The starting design is a 91-residue minibinder that sits with its first and third helices against a largely helical face of the addiction module toxin RelE, from an unclassified Candidatus Omnitrophota. All structures and binding effects described here are computed rather than measured.

Target sequence, possibly one domain of the protein: MEKRIFDTYYYIDEQGYSPVKEFIFRLNKKEKAKIKAYINELRMLGHNLRRPMADYLGEGIYELRPKHNRVFYFFYLRTGIVFVHAIHKKTKKIPPSDIQICLKRKNQIELEEKYIEKTELEVKYGKN

Starting binder sequence: QITAAELLEFYYYIGGNEFYRFIILLNEVIRRLARNPNLTDDERDDLEFLRHVRRTMRERAREDAERGDEEARERRRLLDRYEREDEEEEQ

Backbone model:
Amino acid sequence: MEKRIFDTYYYIDEQGYSPVKEFIFRLNKKEKAKIKAYINELRMLGHNLRRPMADYLGEGIYELRPKHNRVFYFFYLRTGIVFVHAIHKKTKKIPPSDIQICLKRKNQIELEEKYIEKTELEVKYGKN
Amino acid sequence: QITAAELLEFYYYIGGNEFYRFIILLNEVIRRLARNPNLTDDERDDLEFLRHVRRTMRERAREDAERGDEEARERRRLLDRYEREDEEEEQ
Repeated sequence: MEKRIFDTYYYIDEQGYSPVKEFIFRLNKKEKAKIKAYINELRMLGHNLRRPMADYLGEGIYELRPKHNRVFYFFYLRTGIVFVHAIHKKTKKIPPSDIQICLKRKNQIELEEKYIEKTELEVKYGKN
Repeated sequence: QITAAELLEFYYYIGGNEFYRFIILLNEVIRRLARNPNLTDDERDDLEFLRHVRRTMRERAREDAERGDEEARERRRLLDRYEREDEEEEQ
């Protein structure tokens, strides 16, 4: 079953705020197009999306690598992908504090399902 | 002339009958980037990602053609040709 398109979700906090949704909203048009295209590939390929587009960081955290931006995600309930954090990368290594943010949010979601909302980033591919 | 950014916007929204046209536009952008000896880092990243997209579409077209989709057979042939031409131009 390699044709399953993954559902995508944002992490949201207690107030319904999504850091990743806001990060993407603030990007310029070119950066938005690139991130959305990368997310489209991620939805179709899942675990098969590899370097240089994506990489595994350990403890279930993955990074999506659209140029100078990083969007962090983990796989959820077999067919879901949750975007938990995003940064504009300024150094070669991901700062440990950003990794800790990812892990905290992942743990929150795994304990309580209320910390996610479905993204508006659905591909309209093949739908008329 | 379509830009990489514009093409990536179309990729996000492409629907059923638009695959063949998208493949043609995709290859035009790839060729333009591949032929430019003075790519920026951003353009080099775009070229690598667009080549990945072309490979993904080729694999899906191969799978669909094996299930009997005649339109996918035509897409696969086109994508096979484009891949061969790209490899020859890298020489």

On the binder's first helix, Leu8 rests on target Ala33, Lys34 and Ala37, and Tyr11 hydrogen-bonds to target Asn40 and Glu41. On its third, Asp42, Asp45 and Asp46 pair with target Lys34, while Phe49 covers target Ala37, Tyr38, Glu41 and Met53. Every mutation below is in the binder, and each mutant is made from and compared with the working design, the best one up to that point.

For Arg60Phe, the predicted outcome is a gain of affinity. The arginine, on the third helix, lies against target Met44. Phenylalanine keeps that contact and adds target Arg4, which also forms a salt bridge with binder Glu63. An uncharged ring probably suits a methionine flanked by positive charge better than arginine does. The mutation is carried forward.

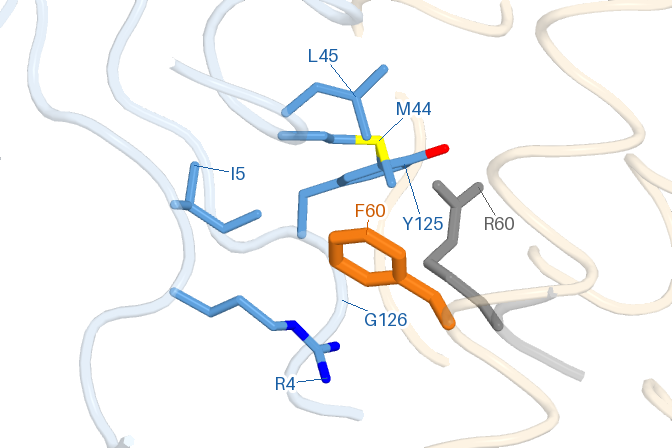
Arg60Phe near target Arg4, Ile5 and Met44, with the old side chain gray, the new one orange and target residues blue. Dashes in these pictures mark polar contacts in a single prediction; the text counts only contacts that most of the models share.

Ile14Leu with Phe19Val is predicted to be unfavorable for binding RelE. Loop position 14 only grazes the target with either side chain. On the second helix, Phe19 touches target Tyr125 and Gly126, whereas valine reaches only Gly126. The missing aromatic contact may matter, though the two mutations cannot be separated.

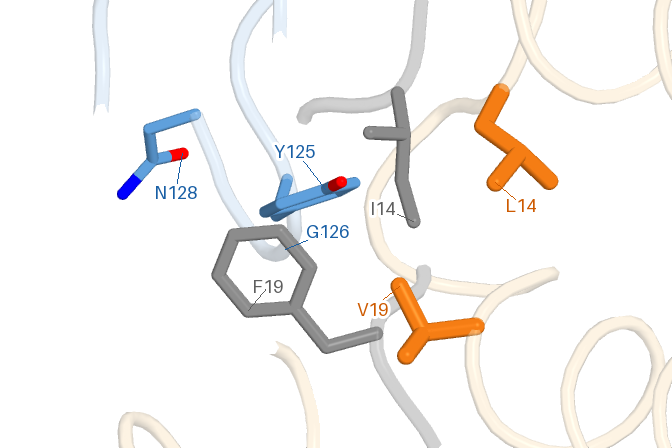
Phe19Val and Ile14Leu with target Tyr125, Gly126 and Asn128.

Asp45Lys, within the binder's third helix, strongly disfavors binding in the prediction. The aspartate lies against target Lys67, close to Lys34, and the mutant cannot be placed reliably on the target. Repulsion between the new lysine and these target lysines is a likely cause.

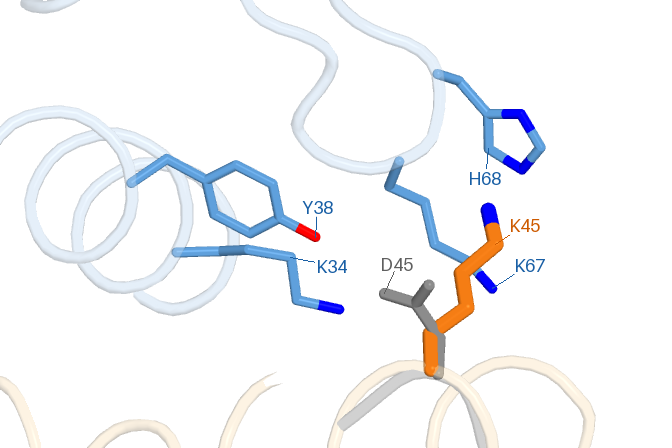
Asp45Lys laid onto the working design's pose, beside target Lys34, Tyr38 and Lys67.

The computed change in binding for Phe60Glu is a large decrease. The ring had rested on target Arg4 and Met44, and with glutamate no dependable binding arrangement emerges. Since phenylalanine outranks both arginine and glutamate, this spot seems to prefer nonpolar bulk to either charge.

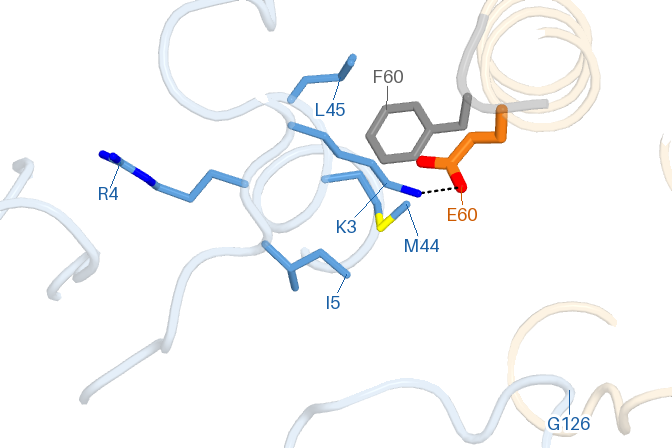
Phe60Glu with target Arg4, Ile5 and Met44.

Where Asn17Leu and Phe49Trp are made together, predicted affinity falls steeply. Binder Asn17, on the second helix, has no lasting target contact, while Phe49 fits among target Ala37, Tyr38, Glu41 and Met53. Tryptophan may be too large for that space, but the mutant's placement is uncertain and Asn17Leu could contribute.

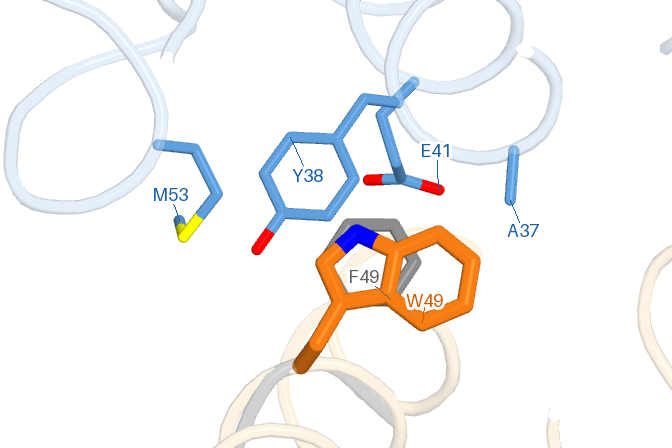
Phe49Trp laid onto the working design's pose, among target Ala37, Tyr38, Glu41 and Met53.

For Ala4Val, the predicted outcome is a large gain of affinity. Neither side chain, early in the first helix, holds a steady contact with the target. Elsewhere, binder Asp64 gains a hydrogen bond to target Tyr125, and binder Tyr11 and Val53 stop packing against target Glu41. These changes do not explain so large an effect. Val4 joins the working design.

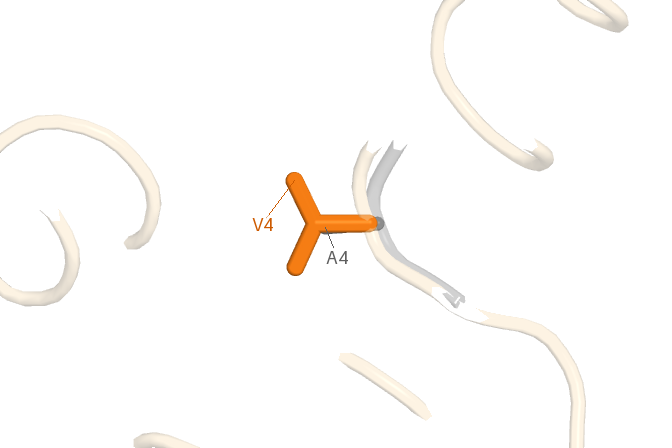
Ala4Val, with no target residue close enough to be drawn.

Tyr12Ile is modelled as unfavorable for binding. This first-helix tyrosine spans target Lys36 and Leu121. Isoleucine keeps Lys36 and picks up Ala33 but gives up Leu121, and binder Tyr11 loses its backbone hydrogen bond with target Asn40. In this setting, the tyrosine's longer reach may help.

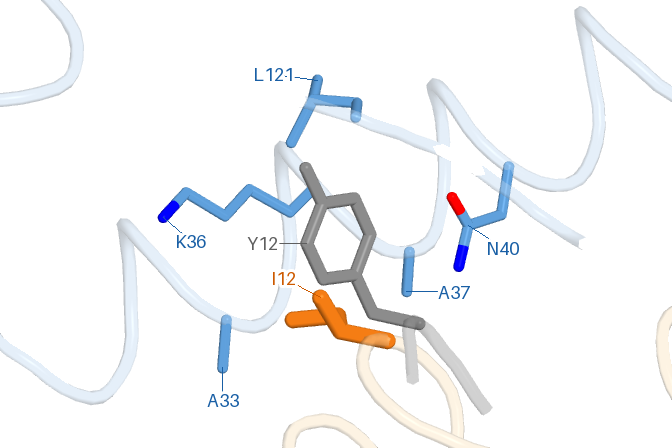
Tyr12Ile with target Ala33, Lys36 and Leu121.

Tyr11Leu and Phe19Tyr together are predicted to disfavor binding. Binder Tyr11 lies on target Ala37, Asn40 and Met44 and hydrogen-bonds to Asn40 and Glu41, while leucine instead touches target Lys124 and Tyr125. Binder Tyr19 keeps target Tyr125, adds Lys124 and bonds to the backbone of Gly126. Those additions apparently do not make up for the contacts lost around target Glu41, though neither mutation is tested alone.

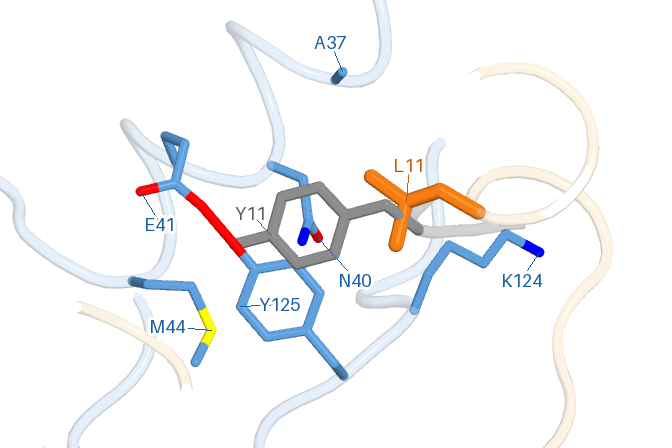
Tyr11Leu with target Asn40, Glu41, Lys124 and Tyr125.

The computed change in binding for Asp46Tyr is a large decrease. The mutation removes a third-helix salt bridge to target Lys34, and no trustworthy complex results. As at position 45, a small acidic side chain appears to suit this lysine-rich patch.

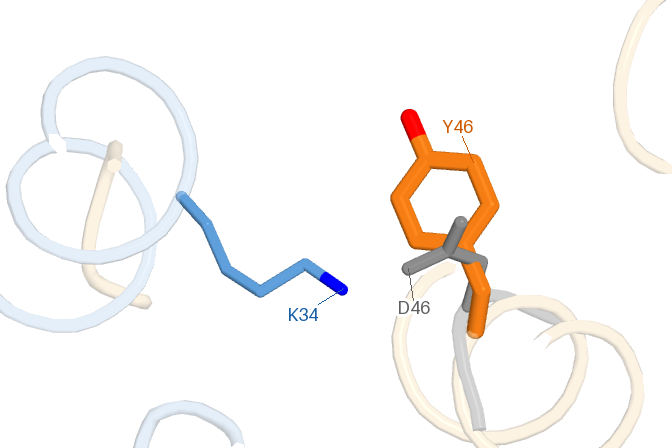
Asp46Tyr laid onto the working design's pose, beside target Lys34.

Where Ala5Leu and Gly16Glu are made, the binder's predicted affinity climbs. On the first helix, alanine only brushes target Ala33, whereas leucine rests against Lys29, plausibly along its hydrocarbon stem. Position 16, on the second helix, trades a faint contact with target Lys124 for one with Ile5. Binder Leu8 and Asp46 also engage target Lys30. The credit cannot be divided, and both mutations are carried forward.

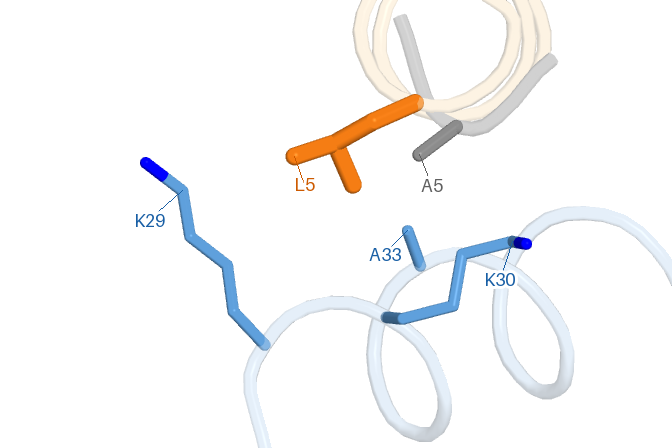
Ala5Leu with target Lys29, Lys30 and Ala33.

For His52Tyr with Arg67Trp, both on the third helix, the predicted outcome is a loss of affinity. Tyrosine extends to target Leu45, Leu49 and the backbone of Arg50, but lacks the histidine's hydrogen bond to target Glu41. Tryptophan removes a positive charge near target Arg4 and touches Met1. The lost hydrogen bond may outweigh the added packing, although either mutation could be responsible.

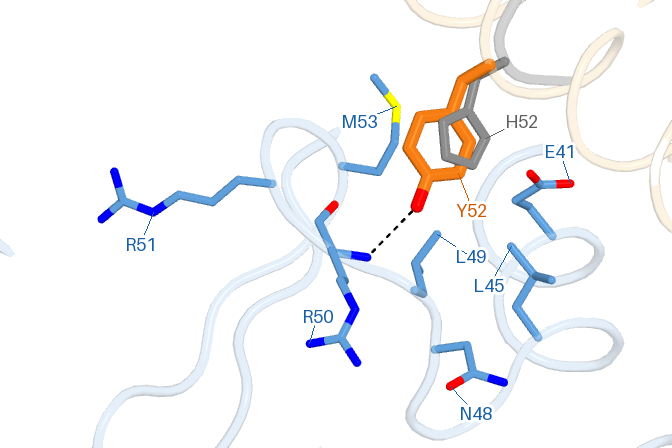
His52Tyr with target Glu41, Leu45, Leu49, Arg50 and Met53.

Leu8Met has essentially no effect on predicted binding to RelE. Methionine covers target Ala33, Lys34 and Ala37 as leucine does, though it misses Lys30, and binder Asp45 and Asp46 lose salt bridges to target Lys34 and Lys30, respectively. Either nonpolar side chain seems adequate over these alanines. Leucine stays.

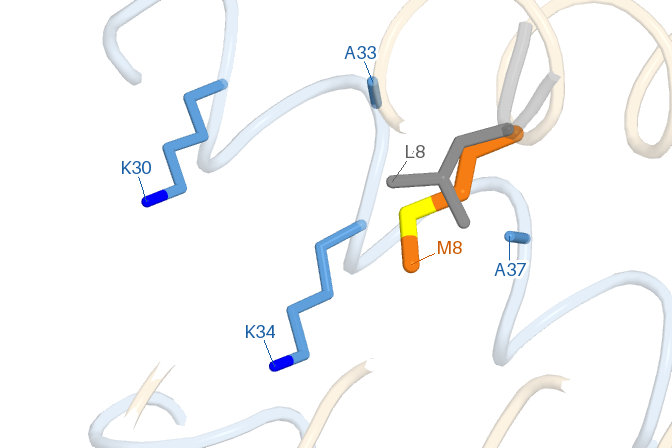
Leu8Met with target Lys30, Ala33, Lys34 and Ala37.

Arg67Gly, late in the third helix, has a neutral influence on modelled binding. The arginine sits near the like-charged target Arg4, while glycine makes no lasting contact. Any repulsion there appears to cost little, and the mutation is not kept.

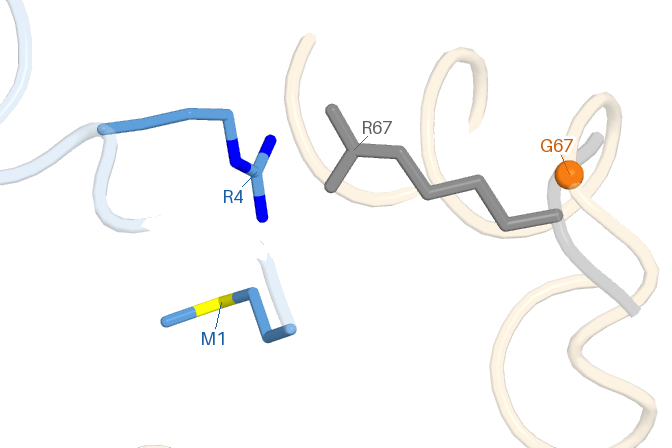
Arg67Gly with target Met1 and Arg4.

The computed change in binding for Ile14Tyr is a decrease. This loop residue exchanges a backbone hydrogen bond with target Tyr125 for packing against Lys124 and Tyr125, while binder Leu8 loses touch with target Lys30 and Ala37. Accommodating the ring may unsettle the neighboring first helix.

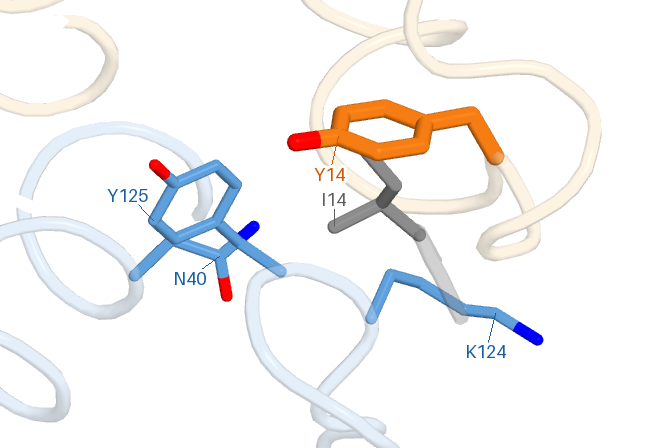
Ile14Tyr with target Asn40, Lys124 and Tyr125.

Where Tyr11Arg and Phe60Tyr are made, predicted affinity drops sharply. Arginine abandons the tyrosine's site around target Asn40 and Glu41 for Val123 and the backbone of Lys124. Binder Tyr60 stays on target Ile5 and Met44, bonds to the latter's backbone, and swaps Arg4 for Lys3. The whole binder shifts, perhaps because Tyr11 no longer anchors it, but the two effects are not separated.

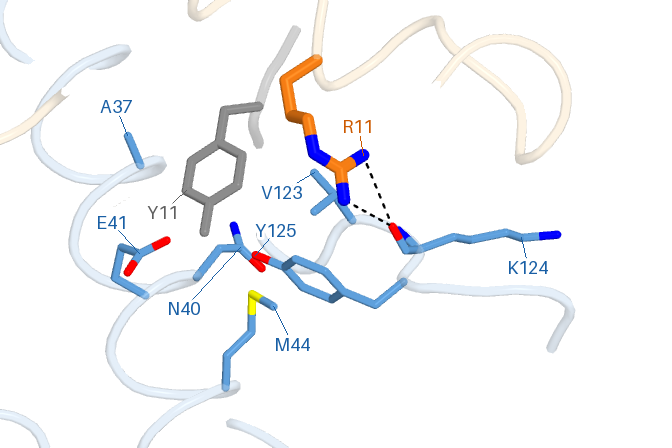
Tyr11Arg with target Asn40, Glu41, Val123 and Lys124.

For Arg67Asp, the predicted outcome is no real change in affinity. Reversing the charge ends the like-charge encounter with target Arg4, but the aspartate forms no steady contact in its place. This agrees with the glycine mutant, and arginine remains.

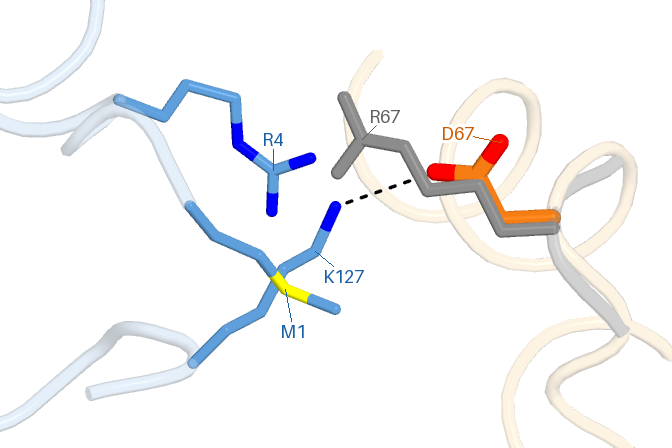
Arg67Asp with target Met1, Arg4 and Lys127.

Tyr13Val with Gly15Trp is predicted to be highly unfavorable for binding. Binder Tyr13, ending the first helix, leans on target Lys124 and makes backbone hydrogen bonds with Lys124 and Tyr125, all of which valine loses. In the loop, glycine only skims target Tyr125, while tryptophan lies against Lys124, Lys127 and Asn128. The lost bonds, the loss of a flexible glycine, or both could account for the result.

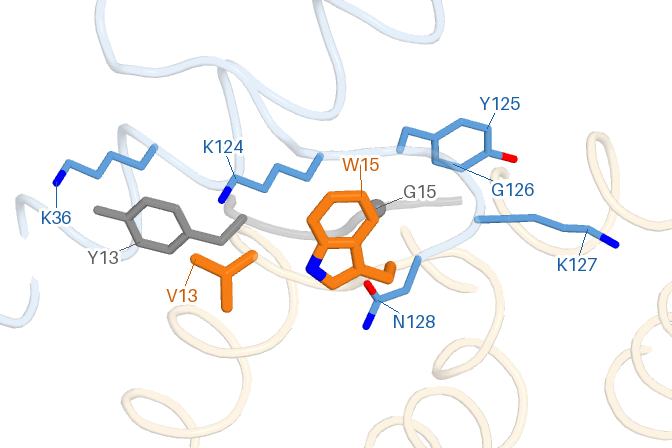
Gly15Trp and Tyr13Val with target Lys124, Tyr125, Lys127 and Asn128.

Tyr12Ile, now made in a working design carrying Leu5 and Glu16, has a roughly neutral influence on predicted binding. Here the tyrosine touches target Lys36 and Leu121 and hydrogen-bonds to Glu120, while isoleucine settles on target Ala33, Lys36 and Ala37. The Ala37 contact, absent in the earlier isoleucine mutant, may compensate, so the cost seems to depend on context. Tyrosine is retained.

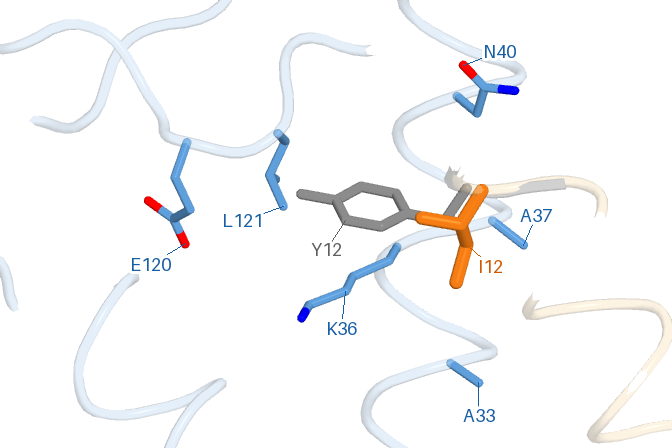
Tyr12Ile with target Ala33, Lys36, Ala37, Glu120 and Leu121.

The computed change in binding for Glu9Tyr is negligible. This first-helix glutamate now only grazes target Lys29 and Ala33. Tyrosine sits more fully on Ala33, while binder Met57 loses its contact with target Met44. The position seems peripheral, and the mutation is not kept.

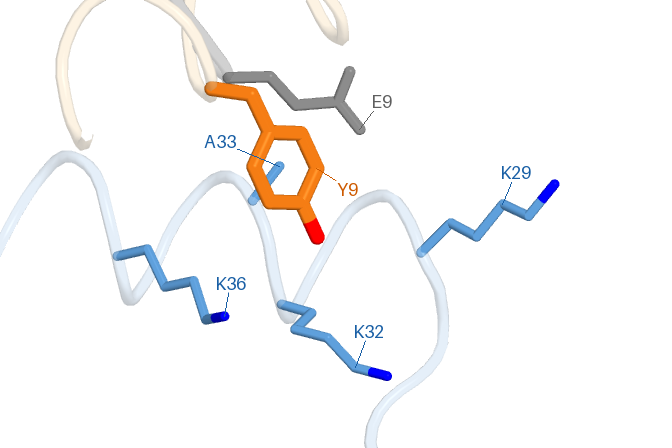
Glu9Tyr with target Lys29, Lys32, Ala33 and Lys36.

The best design overall carries Ala4Val, Ala5Leu, Gly16Glu and Arg60Phe. It ranks far above the start in predicted binding, and its interface is modelled with confidence.

Final binder sequence: QITVLELLEFYYYIGENEFYRFIILLNEVIRRLARNPNLTDDERDDLEFLRHVRRTMREFAREDAERGDEEARERRRLLDRYEREDEEEEQ

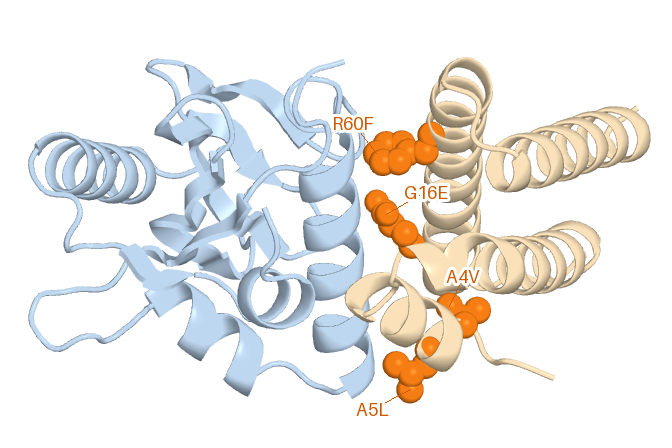
The final complex, with the target pale blue, the binder pale orange and the side chains that differ from the start as orange spheres.

The predictions favor a binder that meets target Lys30, Lys34 and Lys67 with aspartates at positions 42, 45 and 46, and offers target Glu41 hydrogen bonds from Tyr11, His52 and Thr56. They favor nonpolar packing around these polar contacts: leucine or methionine at binder position 8, phenylalanine at 49, and phenylalanine over a charged residue at 60, beside target Met44. Binder Tyr13 and Ile14 hold target Lys124 and Tyr125 through backbone hydrogen bonds, and tyrosine is the safer choice at 12. Binder Val4 is favored for reasons the contacts leave unclear, and Leu5 and Glu16 are favored as a pair, while positions 9 and 67 tolerate the changes tried. The changes to avoid are those that break up the acidic cluster or trade hydrogen bonds for bulk and, on the weaker evidence of paired mutations, those that replace Tyr11 or put tryptophan at 15 or 49.